The site on this target, a putative thiol-disulfide isomerase from Gammaproteobacteria, poses a mixed chemical problem. It combines exposed hydrophobic side chains, charges of both signs and glycine-containing loops that offer mostly backbone. A binder must cover the greasy parts without leaving polar groups stranded. All structures and outcomes here come from computer models of the complex, not from measurements.

Target sequence: MKKLILPLMVTALLAGCNETTAVNNKDFSPEQKAQIEKIASQYIIEHPEVLVKASETLQKQQMEKQVQSAKQTVVTYADQLIKDAKTPYVGPKDAKVNVIEFFDYQCMFCSKISPIVKQLEAENPDVKFIFKETPIFASRWEASKYAADMGNWIFAHKGSDLYSKYHNAVFASGKDEGKLTKQDINDIATKLGIDISKFDANNSFEGNFQLFSQLGFQGTPALIVMPTDNVTTDNVHIINGYDPQGLKDAIAEVKSNAK

Starting binder, a nanobody: EVQLVESGGGLVQAGGSLRLFCAASGFTVSTYVMAWLRQAPGKRREWVALIFPDDDIKYADSVKDRFTISRDNAKNTVSLQMNSLKPEDTAIYFCARPENYYRVLWGQGTQVTVSS

Numbering runs sequentially along each chain, not by an antibody scheme. Each step mutates the incumbent, the best binder so far, and is judged against it.

## Step 1: Positions 54 and 102

Problem: In the binder, CDR2's Asp54 forms a salt bridge with target Lys112, and CDR3's Tyr102 rests on target Gln218 and Gly219. What do Asp54Ser and Tyr102Ala do together?

Solution: The pair ranks far worse and is dropped. Ser54 hardly reaches Lys112, and Ala102 keeps only Gln218, although binder Lys58 gains a salt bridge to target Glu177. These small losses do not readily explain so large a fall, and neither mutation can be singled out.

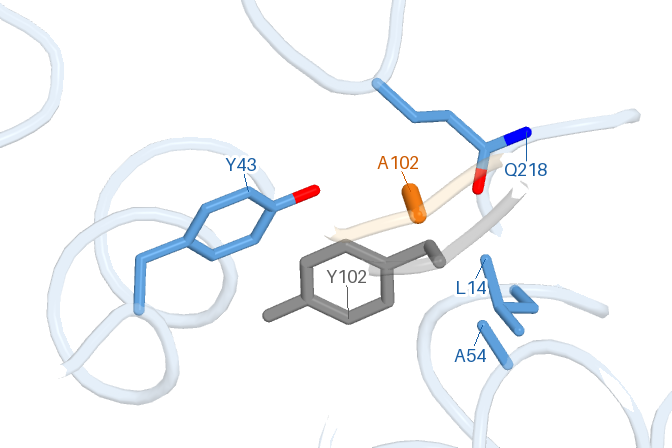
Tyr102Ala near target Gln218, with the old binder overlaid on the new pose; close-ups show old side chains gray, new ones orange and target residues blue. Throughout, dashed lines are the polar contacts of just the one model drawn; the description keeps to bonds found in a majority of the models.

## Step 2: Positions 33 and 102

Problem: Val33 in the binder's CDR1 touches target Phe109 and Tyr242, while Tyr102 lies against the target's Gln218 and Gly219. How do Val33Trp and Tyr102Trp fare?

Solution: The calculation disfavors them, and the incumbent stays. Trp33 adds target Met108 and Lys112, while Trp102 trades Gln218 for Ile136 and Phe137. Binder Phe52 loses contact with Lys112, so the added bulk may displace existing packing.

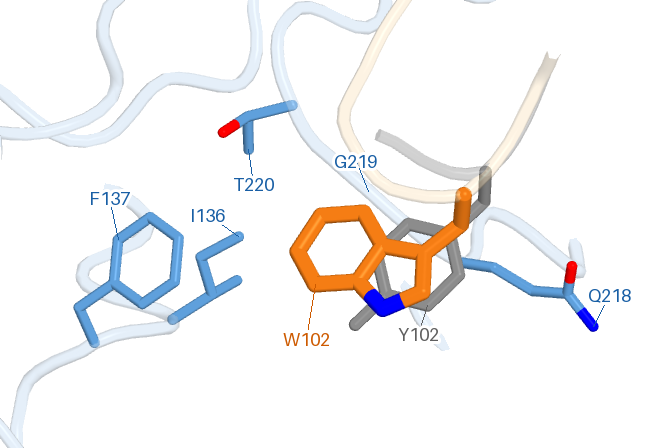
Tyr102Trp beside target Ile136, Phe137, Gln218 and Gly219.

## Step 3: Position 53

Problem: Binder Pro53, in CDR2, sits against target Tyr242. What follows from Pro53Ile?

Solution: The modelled interface deteriorates, so proline stays. Ile53 only grazes Tyr242, suggesting that its branched shape fits poorly against this ring.

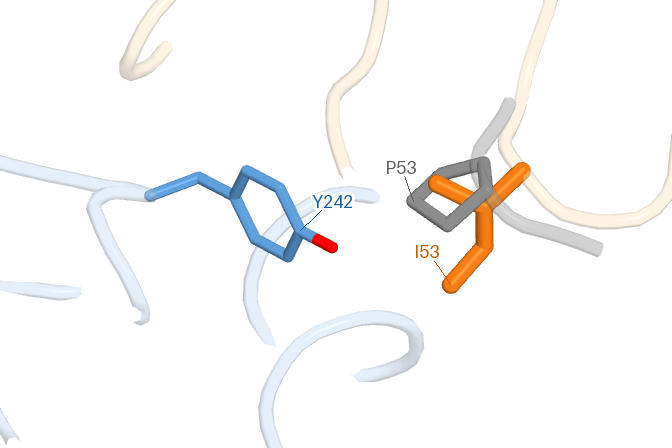
Pro53Ile beside target Tyr242.

## Step 4: Positions 52 and 102

Problem: CDR2's Phe52 covers the target's helical residues Met108 and Lys112, and binder Tyr102 meets target Gln218 and Gly219. What happens with Phe52Met and Tyr102Glu?

Solution: This variant ranks far worse and is discarded. It yields no reliable pose, so its contacts cannot be read. Losing an aromatic ring at 52 or introducing a charge at 102 could each be responsible.

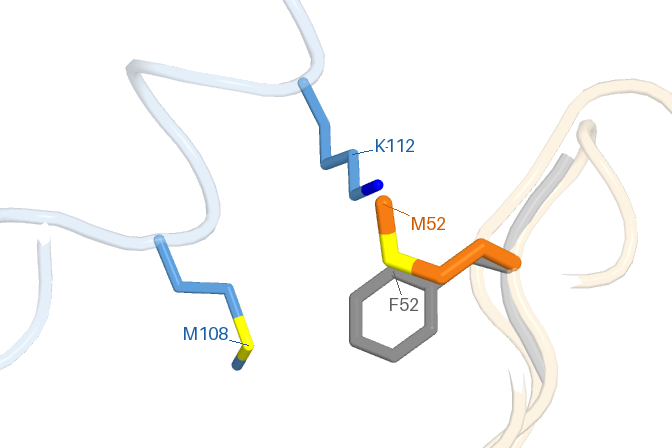
Phe52Met near target Met108 and Lys112, with the variant overlaid on the earlier pose.

## Step 5: Position 99

Problem: Glu99 in CDR3 touches target Gly241 and makes a backbone-to-backbone hydrogen bond with target Tyr242, but lies near the target's similarly charged Asp243. What does Glu99Ile do?

Solution: It is predicted to diminish binding greatly and is rejected. The pose shifts, the backbone bond disappears, and binder Tyr32 and Phe52 lose target Asp243 and Met108, respectively. Isoleucine branches next to the backbone, which may disturb the pairing enough to outweigh any relief from repulsion.

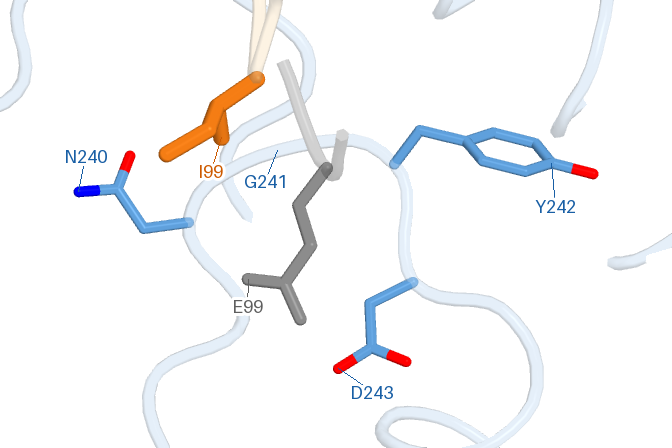
Glu99Ile beside target Asn240, Gly241, Tyr242 and Asp243.

## Step 6: Position 58

Problem: Lys58 in CDR2 has no consistent contact with the target. How does Lys58Arg compare?

Solution: It ranks better and becomes the incumbent. Arg58 lies against target Met108 and forms a salt bridge with target Asp176, despite the nearby positive charge of Lys112. Arginine's longer reach and broad, flat tip probably let it pack and pair at once.

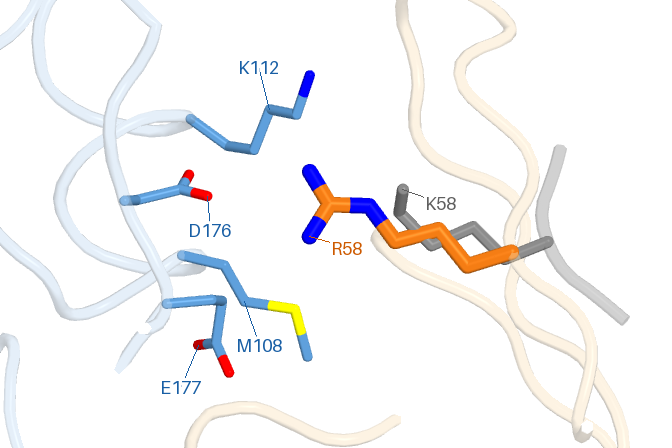
Lys58Arg among target Met108, Lys112, Asp176 and Glu177.

## Step 7: Positions 52 and 103

Problem: Binder Phe52 contacts target Met108 and Lys112. CDR3's Arg103 touches target Met63 and Asn240, and hydrogen-bonds to Gln66 and the Met63 backbone. What comes of Phe52Trp with Arg103Asn?

Solution: The modelled interface improves, and both mutations are carried forward. Trp52 keeps the old partners and adds target Phe109 and Tyr242, while Asn103 bonds to the Asn240 backbone. Framework Trp47 also meets Met108. The larger ring plausibly covers the hydrophobic patch more fully, though the two mutations share the credit.

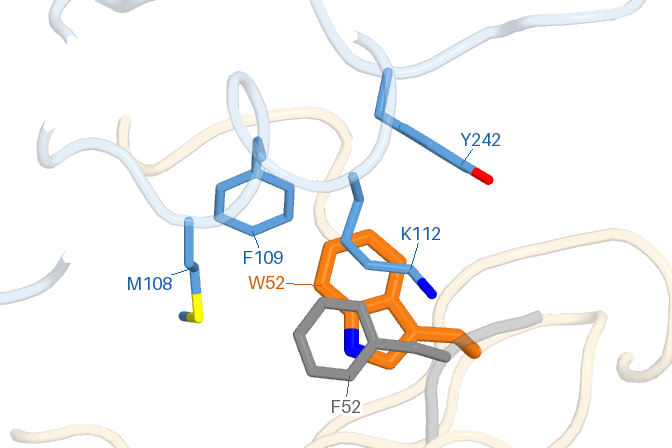
Phe52Trp beside target Met108, Phe109, Lys112 and Tyr242.

## Step 8: Position 100

Problem: Asn100 in CDR3 nestles against target Gly219 and Gly241. What is the effect of Asn100Ile?

Solution: The variant ranks worse and is set aside. Ile100 touches target Asn240 instead, the pose moves, and binder Glu99 loses its backbone bond to Tyr242. A site lined by target backbone probably suits a compact polar side chain more than a hydrophobic one.

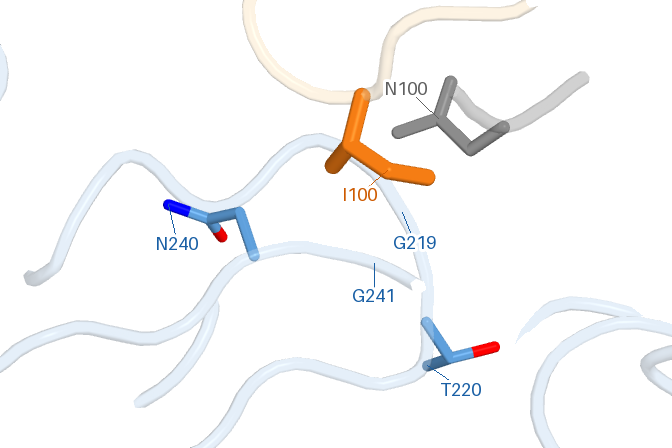
Asn100Ile near target Gly219, Asn240 and Gly241, with the old binder overlaid on the new pose.

## Step 9: Positions 50 and 56

Problem: In CDR2, Leu50 rests on target Met108 and Phe109, and Asp56 pairs with target Lys112. How do Leu50Glu and Asp56Ser perform?

Solution: They are predicted to diminish binding, so neither is kept. Glu50 merely brushes Met108, and Ser56 finds no lasting partner. The binder shifts, and its Arg58 swaps target Asp176 for Glu177. A carboxylate facing a hydrophobic patch is a likely cost, but is not tested alone.

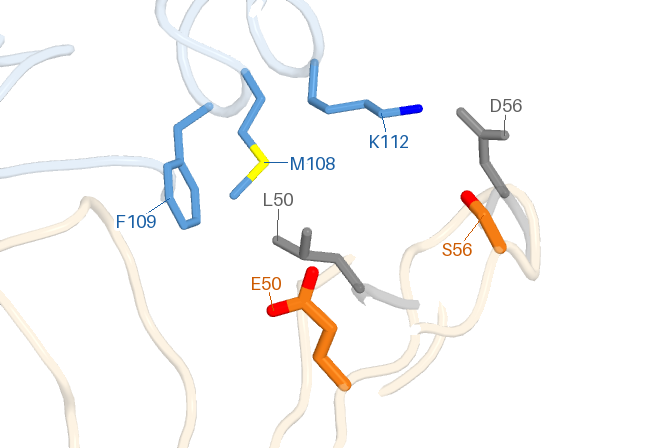
Leu50Glu and Asp56Ser near target Met108, Phe109 and Lys112.

## Step 10: Position 100

Problem: Binder Asn100 lies against target Gly219 and Gly241. What about Asn100Met, with its flexible, unbranched chain?

Solution: Methionine is disfavored by the calculation, and asparagine remains. Met100 keeps both glycines and adds target Asn240, but binder Trp52 loses Met108 and binder Glu99 loses Gly241. Since isoleucine also fares worse, size or lost polarity seems a likelier cause than branching alone.

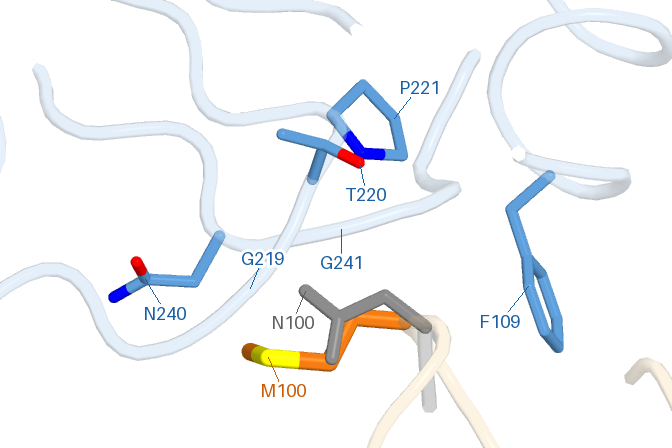
Asn100Met among target Gly219, Thr220, Asn240 and Gly241.

## Step 11: Positions 98 and 102

Problem: In CDR3, Pro98 touches target Phe109, and Tyr102 touches target Gln218 and Gly219. What results from Pro98Met with Tyr102Ala?

Solution: The pair is predicted to boost binding and joins the incumbent. Met98 keeps Phe109, and Ala102 keeps only Gln218. Binder Asn100 gains hydrogen bonds to target Asn240 and the Gly219 backbone, perhaps because the loop settles differently without the proline and the bulky ring. Tyr102Ala also appears in step 1, so its effect may depend on the accompanying mutations.

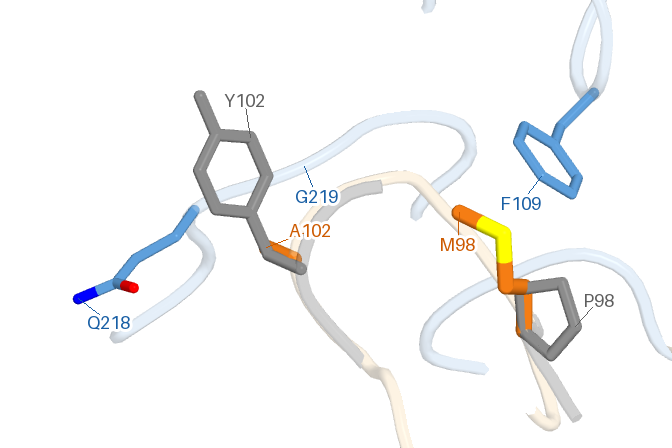
Pro98Met and Tyr102Ala beside target Phe109, Gln218 and Gly219.

## Step 12: Positions 100 and 101

Problem: Binder Asn100 now hydrogen-bonds to target Asn240 and the backbones of Gly219 and Pro221. Its CDR3 neighbor Tyr101 contacts target Cys107, Met108, Phe109 and Phe137, and bonds to Glu177. What do Asn100Phe and Tyr101Arg bring?

Solution: The modelled interface deteriorates sharply, and the incumbent holds. Phe100 makes none of those hydrogen bonds. Arg101 forms a salt bridge with Glu177, but loses Cys107 and Met108 and approaches the target's positive Arg140. Both positions seem mismatched, although their costs cannot be separated.

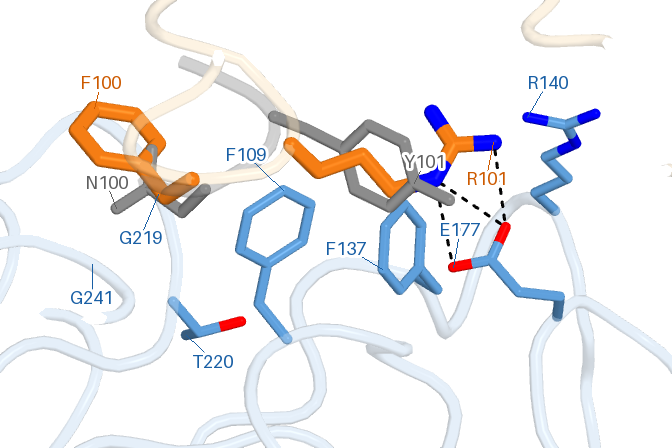
Asn100Phe and Tyr101Arg near target Phe109, Arg140, Glu177 and Gly219.

## Step 13: Position 33

Problem: Binder Val33 touches target Phe109 and Tyr242. How does Val33Phe fare?

Solution: It ranks far worse, so valine stays. Phe33 exchanges Tyr242 for target Met108, while binder Trp47 loses Met108 and binder Leu50 loses Phe109. As may happen with tryptophan in step 2, the ring appears to crowd its neighbors.

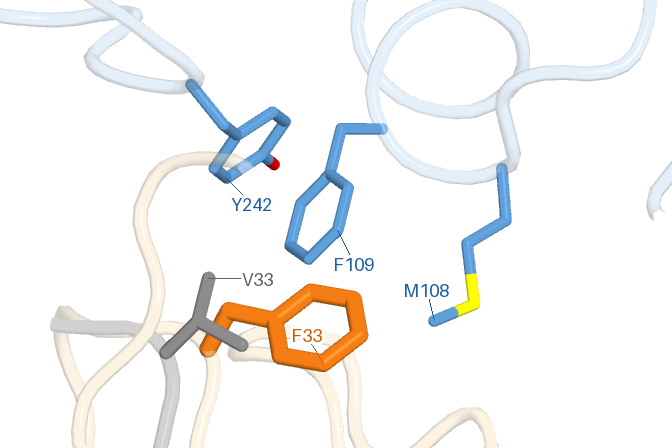
Val33Phe beside target Met108, Phe109 and Tyr242.

## Step 14: Positions 53 and 56

Problem: Binder Pro53 rests on target Tyr242, and binder Asp56 forms a salt bridge with target Lys112. What changes with Pro53Asp and Asp56Asn?

Solution: The ranking is about the same, and the incumbent is retained. Asp53 keeps the contact with Tyr242 and adds a hydrogen bond to it, while Asn56 scarcely meets Lys112. The gain and loss may offset each other.

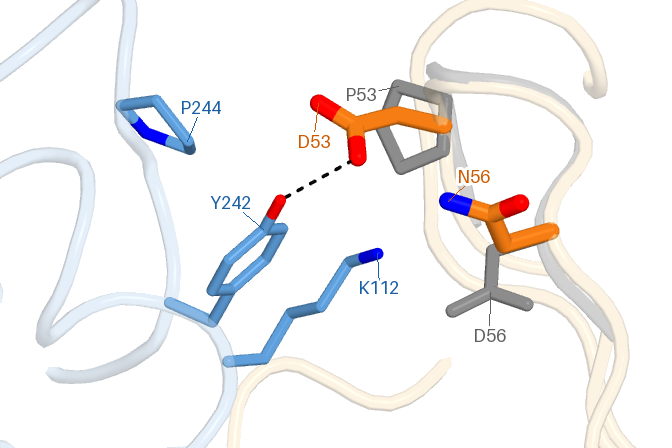
Pro53Asp and Asp56Asn near target Lys112, Tyr242 and Pro244.

## Step 15: Positions 99 and 103

Problem: Binder Glu99 touches target Gly241 and pairs backbones with Tyr242, while binder Asn103 bonds to the target's Asn240 backbone. What do Glu99Leu and Asn103Arg do?

Solution: The calculation shows no real preference, and neither is adopted. Both hydrogen bonds survive; Leu99 loses Gly241, and Arg103 adds packing against Asn240. Set beside isoleucine in step 5, this suggests that position 99 depends more on backbone pairing than on charge.

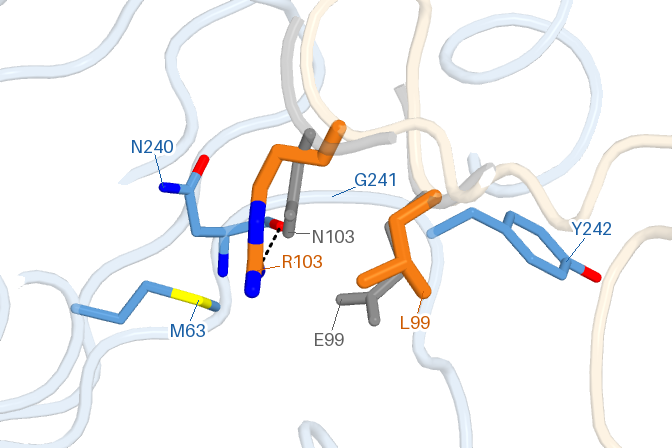
Glu99Leu and Asn103Arg near target Asn240, Gly241 and Tyr242.

## Step 16: Positions 54 and 101

Problem: Binder Asp54 pairs with target Lys112. Binder Tyr101 contacts target Cys107, Met108, Phe109 and Phe137, and hydrogen-bonds to Glu177. How do Asp54Asn and Tyr101Phe compare?

Solution: Predicted binding is essentially unchanged, so the incumbent stands. Asn54 loses the salt bridge, and Phe101 touches only Met108, Phe109 and Glu177. Binder Trp47 now hydrogen-bonds to Glu177, possibly compensating for the missing hydroxyl. Neither that hydroxyl nor the Asp54 charge appears indispensable here.

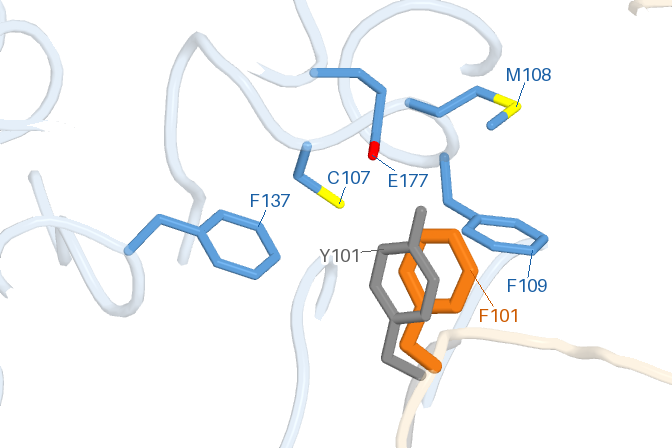
Tyr101Phe among target Cys107, Met108, Phe109, Phe137 and Glu177.

## What the target wants

The best design is the incumbent from step 11, carrying Phe52Trp, Lys58Arg, Pro98Met, Tyr102Ala and Arg103Asn. It ranks far better than the start, and its interface is predicted with confidence.

Final sequence: EVQLVESGGGLVQAGGSLRLFCAASGFTVSTYVMAWLRQAPGKRREWVALIWPDDDIRYADSVKDRFTISRDNAKNTVSLQMNSLKPEDTAIYFCARMENYANVLWGQGTQVTVSS

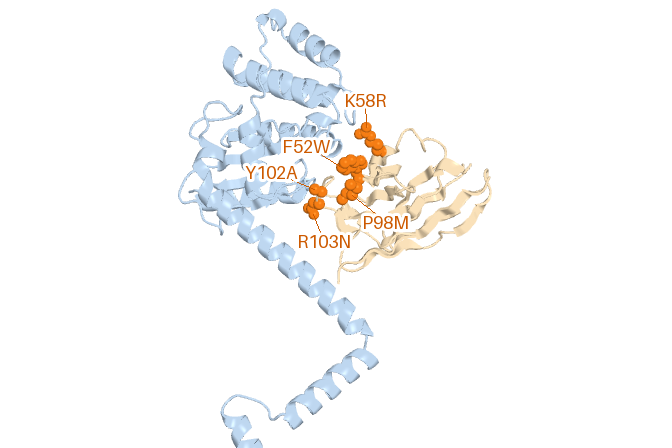
The final complex, with the target pale blue, the binder pale orange and side chains that differ from the start as orange spheres.

The predictions favor close hydrophobic coverage of target Met108, Phe109 and Tyr242. The binder supplies it with a large aromatic at 52, another ring at 101, a small valine at 33, and Trp47, Leu50 and Met98 around them. At the edge, arginine at 58 is preferred to lysine and reaches target Asp176. Binder Asp54 and Asp56 face target Lys112, though each can become asparagine in the pairs tested.

Along the target's glycine-containing loops, the predictions favor a compact hydrogen-bonding asparagine at binder position 100 and intact backbone pairing between position 99 and target Tyr242. Alanine suffices at 102 alongside Met98, and both asparagine and arginine at 103 can bond to target Asn240.

They disfavor aromatic bulk at 33, hydrophobic replacements at 100, and isoleucine at 53 or 99. On the weaker evidence of paired mutations, they also argue against an acid at 50 or 102, methionine at 52 and arginine at 101.